# A nanobody against a TH1 domain-containing protein

The surface covered by this nanobody is largely helical. Its target, a eukaryotic TH1 domain-containing protein, presents a phenylalanine on a helix near the amino terminus, a nonpolar patch on another helical stretch, and an adjoining loop rich in charged and polar side chains.

Target sequence: MSDELTEAFTNVTLNSEPAATEPPSAAGATDADKPSETTTMAFLGQKERRRSSAVKMFLGDYLSLASNANIIKVLARHRDQKITFSDIVVKINKRNKMQERILLLTEEAIYNIDPTNHKVKRRIALRELGGVRLSCLPDNFFCLHVPSEYDYLMVSNRKTEIVTKLMESYRELTGGDTLPVAFANTFDYRIDTDVYRDITFSEVEGGVSTQIFAKKKEPKNSRR

Starting nanobody: QVQLQESGGGSVQAGGSLTLSCAASGYTSSIDAMGWFRQAPGKENEGVAAIILSSGSTTYADSVKGRFTISRDNAKDTVYLRMNSLKPEDTAIYYCASLSIDRRKNPYIFYWGQGTQVTVSS

Backbone model:
Amino acid sequence: MSDELTEAFTNVTLNSEPAATEPPSAAGATDADKPSETTTMAFLGQKERRRSSAVKMFLGDYLSLASNANIIKVLARHRDQKITFSDIVVKINKRNKMQERILLLTEEAIYNIDPTNHKVKRRIALRELGGVRLSCLPDNFFCLHVPSEYDYLMVSNRKTEIVTKLMESYRELTGGDTLPVAFANTFDYRIDTDVYRDITFSEVEGGVSTQIFAKKKEPKNSRR
Amino acid sequence: QVQLQESGGGSVQAGGSLTLSCAASGYTSSIDAMGWFRQAPGKENEGVAAIILSSGSTTYADSVKGRFTISRDNAKDTVYLRMNSLKPEDTAIYYCASLSIDRRKNPYIFYWGQGTQVTVSS
């Protein structure tokens, strides 16, 4: 039902506009949570040189999703106002597999969308975002801390723009609160109820080595 | 940039009628379409009726066709939703929406009203 109204809105303005959307690779999207006792995963990160980000224009909607009728229906269903960012990112899932996803930001939410069919996998209200964790090194990883569910480890060469847009939208949405952004070359993140991973970043020849370890069972009496 | 103010909600017996209105203010020359959405408890926001301001073309959800009529007064940037033959399943918060499109960049921008409650008792 909302589809008819959204398509009517779209028909006024989307006459033959070519969308410059690159379809992402069809990576397997198996998400069954199977934490292992010990899992070591290493990535050799590379970071392209950047000029000062203060003068670079952040383009925002890199996938031109504001012209996509299926995405506009998603916005209407959640009463979102506008897209502030879109791009393909890599999500590191619970099994340490890399999955391509559309990361879509609005003024109120973060969307994780399947790039092959535009199905929403997750919507995270910005009010539920607890912070962002970054390394101190020139890698492309960032981690969304979401206390109400679990954390999201992602990779994007546009992470500076993403974090900037999150901070701006969070401040506007909350009436001035500052989204926590923490820098550390070692931190943990949560992938399920009481299931954590450790990630460590280190400089090596050729870039940044990223290692992900499964945490072992918590000690008895897990509080201290 | 665009503010939307709804009015006309309330309670009515099944079979009754209500007319909602939505006045737009601010940068109203940018508005390409206006419409009504509704959200019942526990359900997703769904479209009800829309009007394209340049052409006057209208569309309706199947569940309201023949009962609801959207109309406009462009001199006042106001749209109306005349709801006839109301049913208990029409009970919802009704939101006015406008859609503006920056044709140079082709981004869609929705503006939303605060919502007005419509309650239809059996």

Residues are numbered sequentially along each chain, not by an antibody scheme. In the starting model, binder Ala33, Ala50 and Leu99, one from each complementarity-determining region (CDR), surround target Phe9. In CDR3, Tyr108 and Phe110 cover the patch around target Ile72, while the nanobody framework meets target Ala76, Arg77 and Arg79.

All structures and judgments of binding here are computed, and none has been measured. Each mutant is compared with the reference, the best design up to that point.

## 1. Met34Val/Pro107Trp

Met34Val/Pro107Trp scores far below the starting design. Binder Met34 in CDR1 only grazes target Phe9, as Pro107 in CDR3 does target Ala66. The mutant cannot be placed reliably on the target. With so little direct contact at stake, altered loop shape or crowding by the indole ring may be responsible.

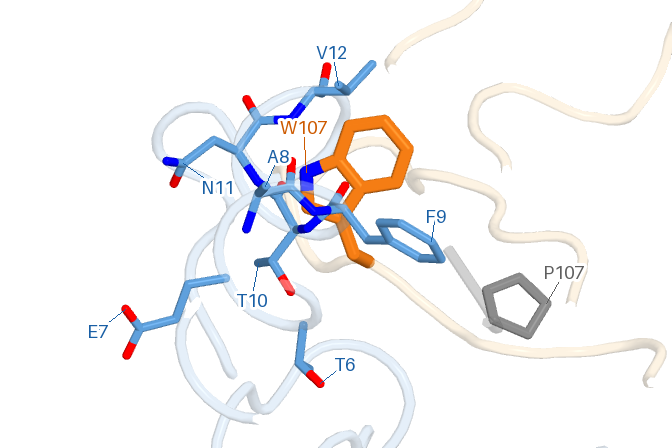
Pro107Trp overlaid on the reference pose, with the old side chain gray, the new one orange and target Thr6 through Val12 blue. Each close-up shows one of several predicted models, with close polar atoms joined by dashes; the text counts only contacts that most of the models share.

## 2. Arg103Asn/Phe110Tyr

The predicted effect of Arg103Asn/Phe110Tyr, both in CDR3, is strongly negative. Binder Arg103 merely brushes target Val12, but Phe110 lies against target Phe9, Ile72, Leu75, Ala76 and Gln81. A tyrosine hydroxyl could be costly to bury in this mostly nonpolar site, although the mutant yields no dependable complex in which to check that idea.

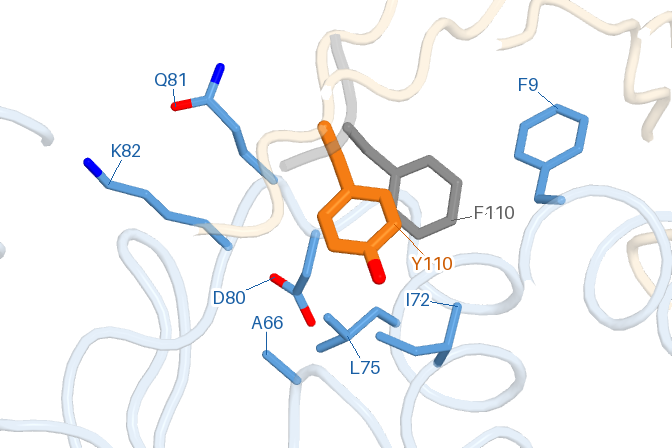
Phe110Tyr overlaid on the reference pose, with target Phe9, Ile72, Leu75 and Gln81.

## 3. Tyr108Leu/Phe110Tyr

Tyr108Leu/Phe110Tyr is heavily disfavored by the calculation. In the reference, binder Tyr108 spans target Thr10, Ala66, Ser67 and Ile72; the mutant's contacts are too uncertain to describe. Suspicion falls on Tyr110, shared with the previous mutant, but neither pairing isolates it.

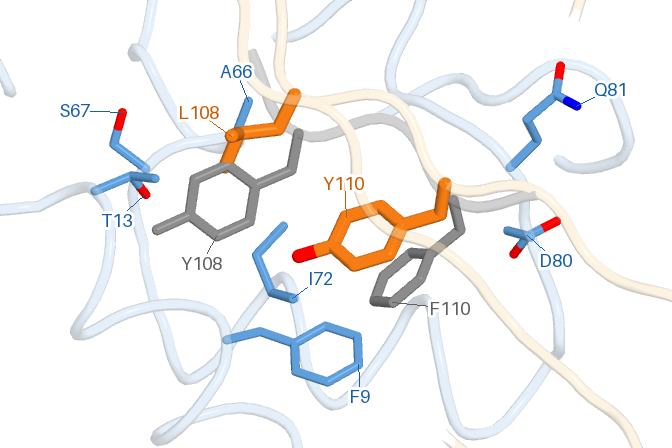
Tyr108Leu/Phe110Tyr superimposed on the reference pose, beside target Phe9, Ala66, Ser67 and Ile72.

## 4. Ala50Arg/Ile101Pro

Ala50Arg/Ile101Pro is predicted to be very harmful. Binder Ala50 in CDR2 sets its methyl group against target Phe9, and Ile101 in CDR3 rests on target Thr13. No convincing binding arrangement emerges for the mutant. A long, charged arginine may crowd the aromatic ring, or proline may restrict the CDR3 backbone unfavorably.

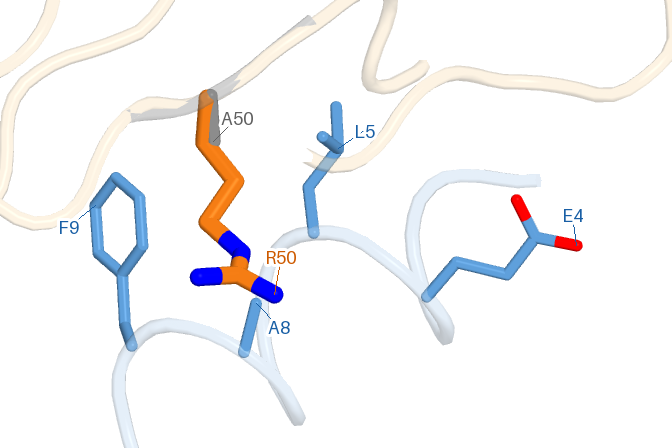
Ala50Arg overlaid on the reference pose, near target Glu4, Leu5, Ala8 and Phe9.

## 5. Tyr108Lys/Phe110Leu

With Tyr108Lys/Phe110Leu, the design scores far below the reference. Both binder rings over target Ile72 are gone, and the nanobody's position becomes uncertain. Leucine preserves nonpolar character, whereas lysine brings a charge to the patch, but either mutation could account for the loss.

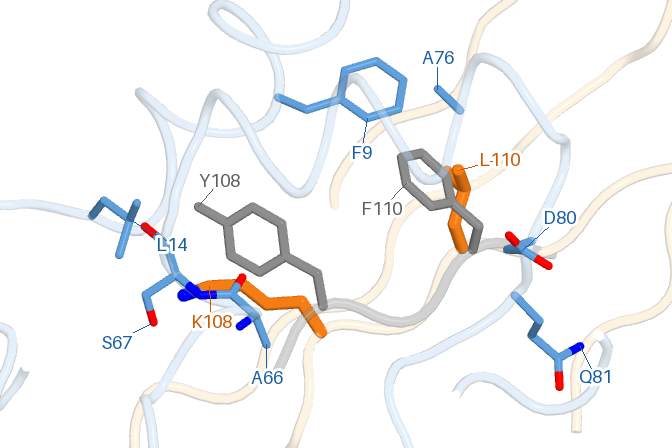
Tyr108Lys/Phe110Leu superimposed on the reference pose, with target Phe9, Ala66, Ala76 and Gln81.

## 6. Leu99Met/Pro107Ile

The calculation strongly disfavors Leu99Met/Pro107Ile. Binder Leu99 normally presses on target Phe9, while Pro107 sits at the margin by target Ala66. Flexible methionine may fit the ring less well than branched leucine, but without a trustworthy model of the complex this remains conjecture.

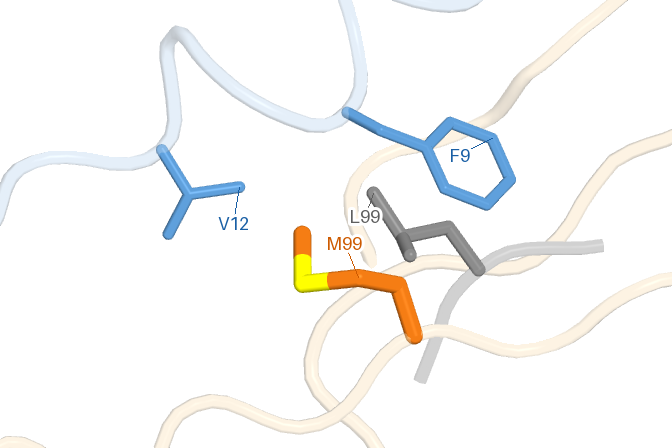
Leu99Met with target Phe9 and Val12.

## 7. Gly35Leu/Pro107Leu

Gly35Leu/Pro107Leu has a large negative predicted effect, so the starting design remains the reference. Binder Gly35 in CDR1 just reaches target Phe9, and Pro107 just reaches target Ala66. The mutant has no well-defined placement. Glycine often occupies sites with no room for a side chain, which could be the case here.

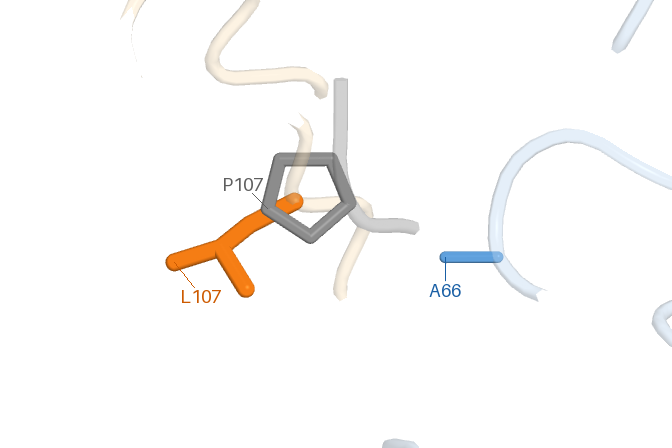
Pro107Leu overlaid on the reference pose, next to target Ala66.

## 8. Ser98Gly/Tyr108Leu

Ser98Gly/Tyr108Leu scores above the starting design and becomes the reference. Binder position 98 in CDR3 makes no lasting target contact as either serine or glycine. Leu108 keeps the tyrosine's packing against target Ile72 but gives up Thr10, Ala66 and Ser67, while binder Pro107 settles onto target Ala66.

A smaller side chain and a more permissive backbone may let the loop seat better. Leu108 also appears in mutant 3, so its outcome evidently depends on the accompanying mutation.

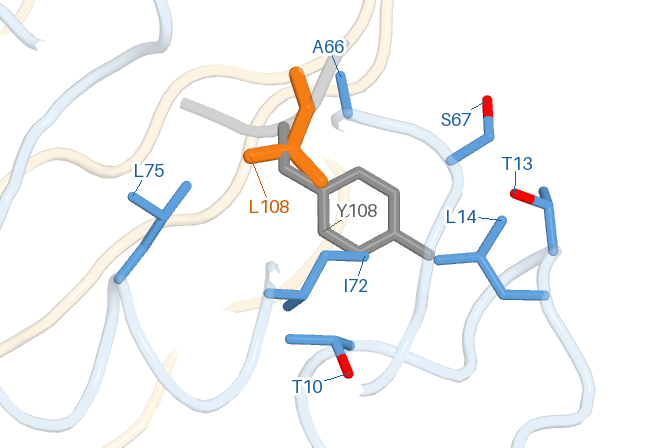
Tyr108Leu among target Thr10, Ala66, Ser67 and Ile72.

## 9. Ile109His/Phe110Ile

Ile109His/Phe110Ile is predicted to be helpful, and both mutations are carried forward. Where binder Ile109 only skims target Gln81 and Lys82, histidine packs against Gln81 and hydrogen-bonds to it. Ile110 has a narrower footprint than phenylalanine, retaining target Leu75 and the backbone-to-backbone hydrogen bond with Gln81. Elsewhere, binder Ala50 gains contact with target Thr10.

An aromatic ring is therefore dispensable at position 110 in this setting. The gain could come from the new polar contact, a better aliphatic fit, or both.

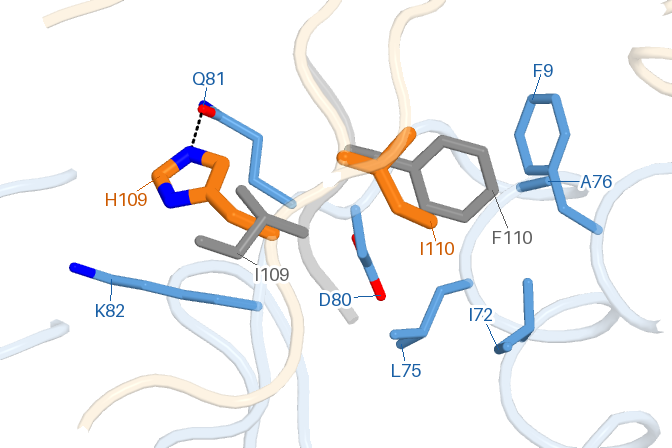
Ile109His/Phe110Ile with target Ile72, Leu75, Gln81 and Lys82.

## 10. Pro107Leu/His109Ile

Pro107Leu/His109Ile is favored by the calculation and takes over as the reference. Binder Leu107 lacks the proline's contact with target Ala66 and finds no steady replacement. The restored Ile109 leaves target Gln81 to lie against Lys82. Meanwhile, binder Asn106 regains a hydrogen bond to target Ser67 seen in the starting model, and Leu108 reaches target Leu5.

The benefit may thus be indirect, arising from how the neighboring residues are positioned. The histidine's hydrogen bond is apparently not essential.

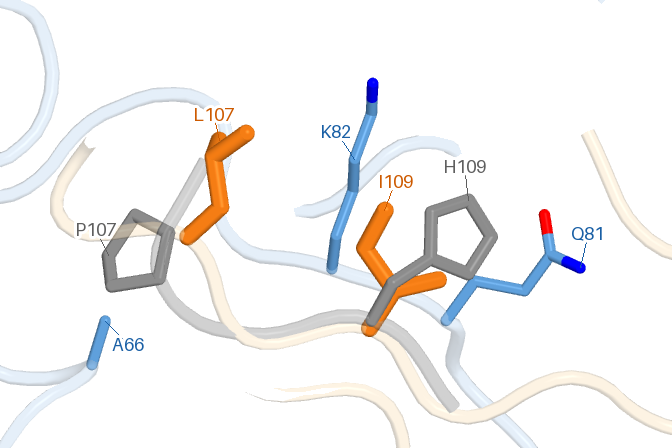
Pro107Leu/His109Ile beside target Ala66, Gln81 and Lys82.

## 11. Ala33Ser/Leu108Pro

For Ala33Ser/Leu108Pro, the predicted effect is negative. Binder Ser33 still meets target Phe9. Pro108 keeps target Ala66 and Ile72 but exchanges Leu5 for Ile83, and the hydrogen bond from binder Asn106 to target Ser67 disappears. Proline may distort this part of CDR3, though a polar serine against the aromatic ring could also contribute.

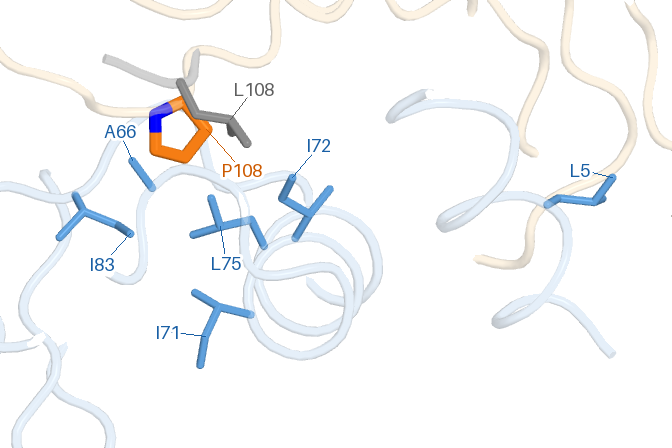
Leu108Pro among target Leu5, Ala66, Ile72 and Ile83.

## 12. Ile52Ser/Ser100Arg

Ile52Ser/Ser100Arg is predicted to be harmless, scoring about level with the reference, and is not adopted. Binder Ile52 in CDR2 covers target Thr6 and Thr10, whereas serine scarcely reaches Thr6. Position 100 in CDR3 has no persistent target contact before or after.

Binder Leu99 gains target Ile72, and binder Arg103 forms a salt bridge with target Glu4. Against this, binder Ala50, Ala97 and Leu108 lose target Thr10, Phe9 and Leu5, respectively. The gains and losses plausibly cancel.

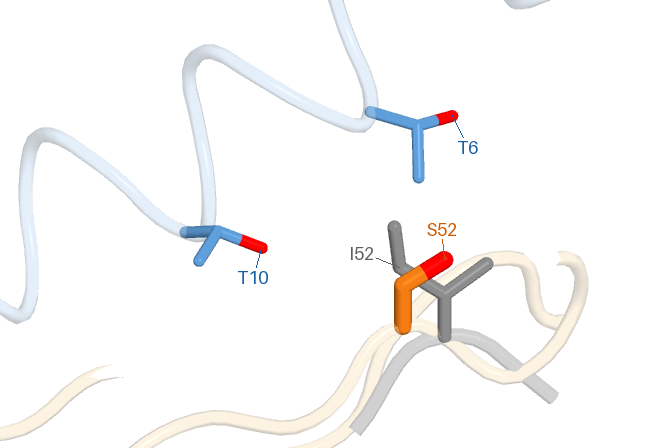
Ile52Ser with target Thr6 and Thr10.

## 13. Leu99Ser/Ile101Leu

Leu99Ser/Ile101Leu scores below the reference. Binder Ser99 still contacts target Phe9, but the nanobody shifts, and residue 101 moves from target Leu5 to Leu14. Binder Ala50 and Ile52 lose their packing in the target's Thr6 and Thr10 region; instead, Ala33 and Ile52 meet target Val12, and binder Thr59 meets target Ala8. Serine may offer too little nonpolar surface to hold the helix in register.

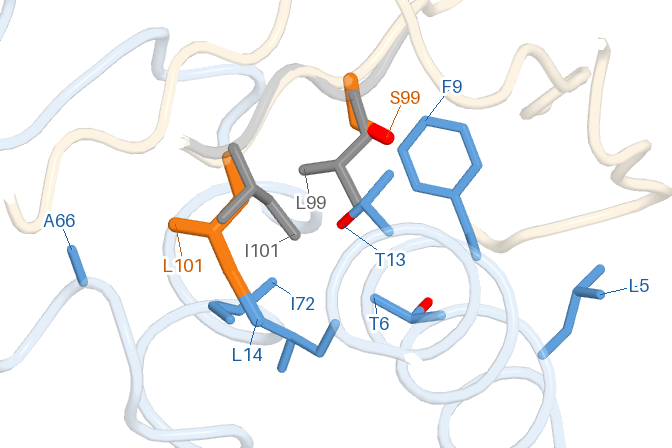
Leu99Ser/Ile101Leu near target Leu5, Phe9 and Leu14.

## 14. Leu99Ser/Ile101Tyr

Leu99Ser/Ile101Tyr is predicted to be harmful. Binder Ser99 stays against target Phe9, while Tyr101 gives up target Leu5 for a glancing contact with Ala19. The nanobody shifts again, and CDR2 loses the same packing on target Thr6 and Thr10. The repetition fits a role for Ser99, but both mutants also remove Ile101, so the causes cannot be separated.

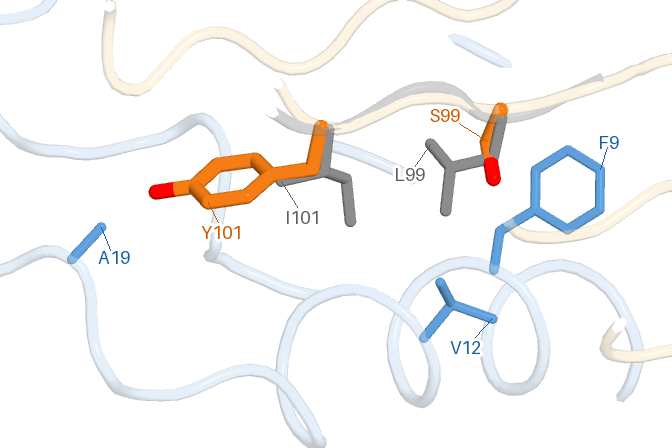
Leu99Ser/Ile101Tyr with target Phe9, Val12 and Ala19, the reference binder overlaid on the mutant's pose.

## 15. Ala97Trp/Leu99Arg

Ala97Trp/Leu99Arg is strongly disfavored, and the reference stands. Both original CDR3 side chains lie against target Phe9, and their replacement leaves no credible model of the complex. The added bulk and charge probably exceed what this nonpolar site can accommodate.

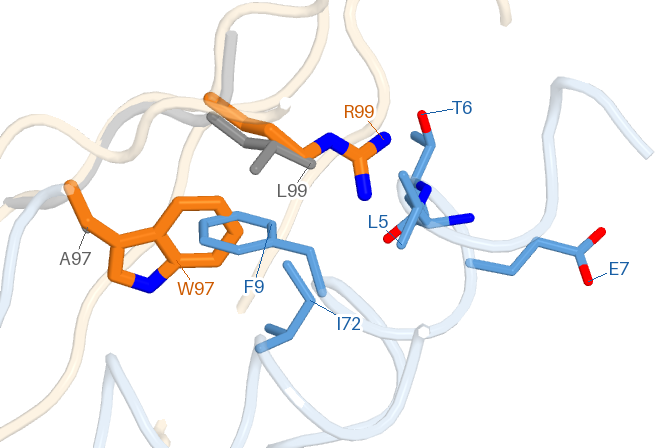
Ala97Trp/Leu99Arg overlaid on the reference pose, with target Leu5, Thr6, Phe9 and Ile72.

## What the target asks of a binder

The best design is mutant 10, which scores far above the start and has a confidently predicted interface. Its net change is Ser98Gly/Pro107Leu/Tyr108Leu/Phe110Ile, all in CDR3.

Final nanobody: QVQLQESGGGSVQAGGSLTLSCAASGYTSSIDAMGWFRQAPGKENEGVAAIILSSGSTTYADSVKGRFTISRDNAKDTVYLRMNSLKPEDTAIYYCAGLSIDRRKNLLIIYWGQGTQVTVSS

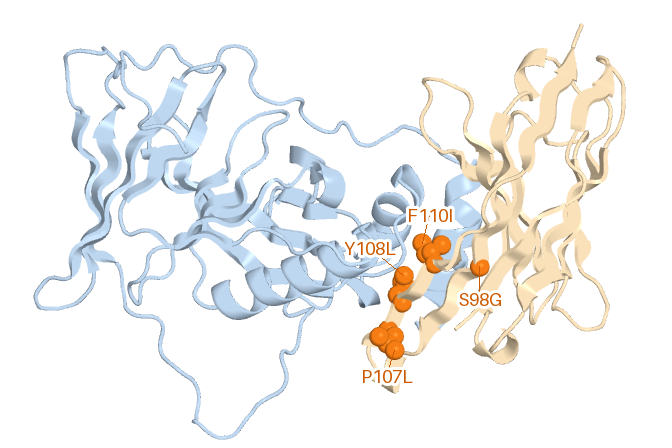
The final complex, with the target pale blue, the binder pale orange and the side chains that differ from the start as orange spheres.

The predictions favor a nonpolar enclosure for target Phe9, built from small alanines at binder positions 33, 50 and 97 together with Phe37 and Leu99. Along the same helix, binder Ile101 covers target Leu5 and Ile52 covers target Thr6 and Thr10, although position 52 tolerates serine alongside Arg100.

Over target Ala66, Ile72 and Leu75, the favored side chains are branched and aliphatic, as in binder Leu108 and Ile110. Hydrogen bonds flank them, from binder Asn106 to target Ser67 and between the backbones of binder Ile110 and target Gln81. The framework completes the interface: Glu44 forms a salt bridge with target Arg77, and Gln39, Asn45, Tyr95 and Trp112 gather around target Arg79. No mutant tests these framework positions.

The calculation disfavors designs that add bulk or charge around target Phe9, replace binder Leu99 or Ile101, put lysine or proline at 108, or put tyrosine at 110. Because every mutation comes with a partner, these preferences describe combinations, and the leucines at 107 and 108 show that a residue present in a disfavored design can also belong to a favored one.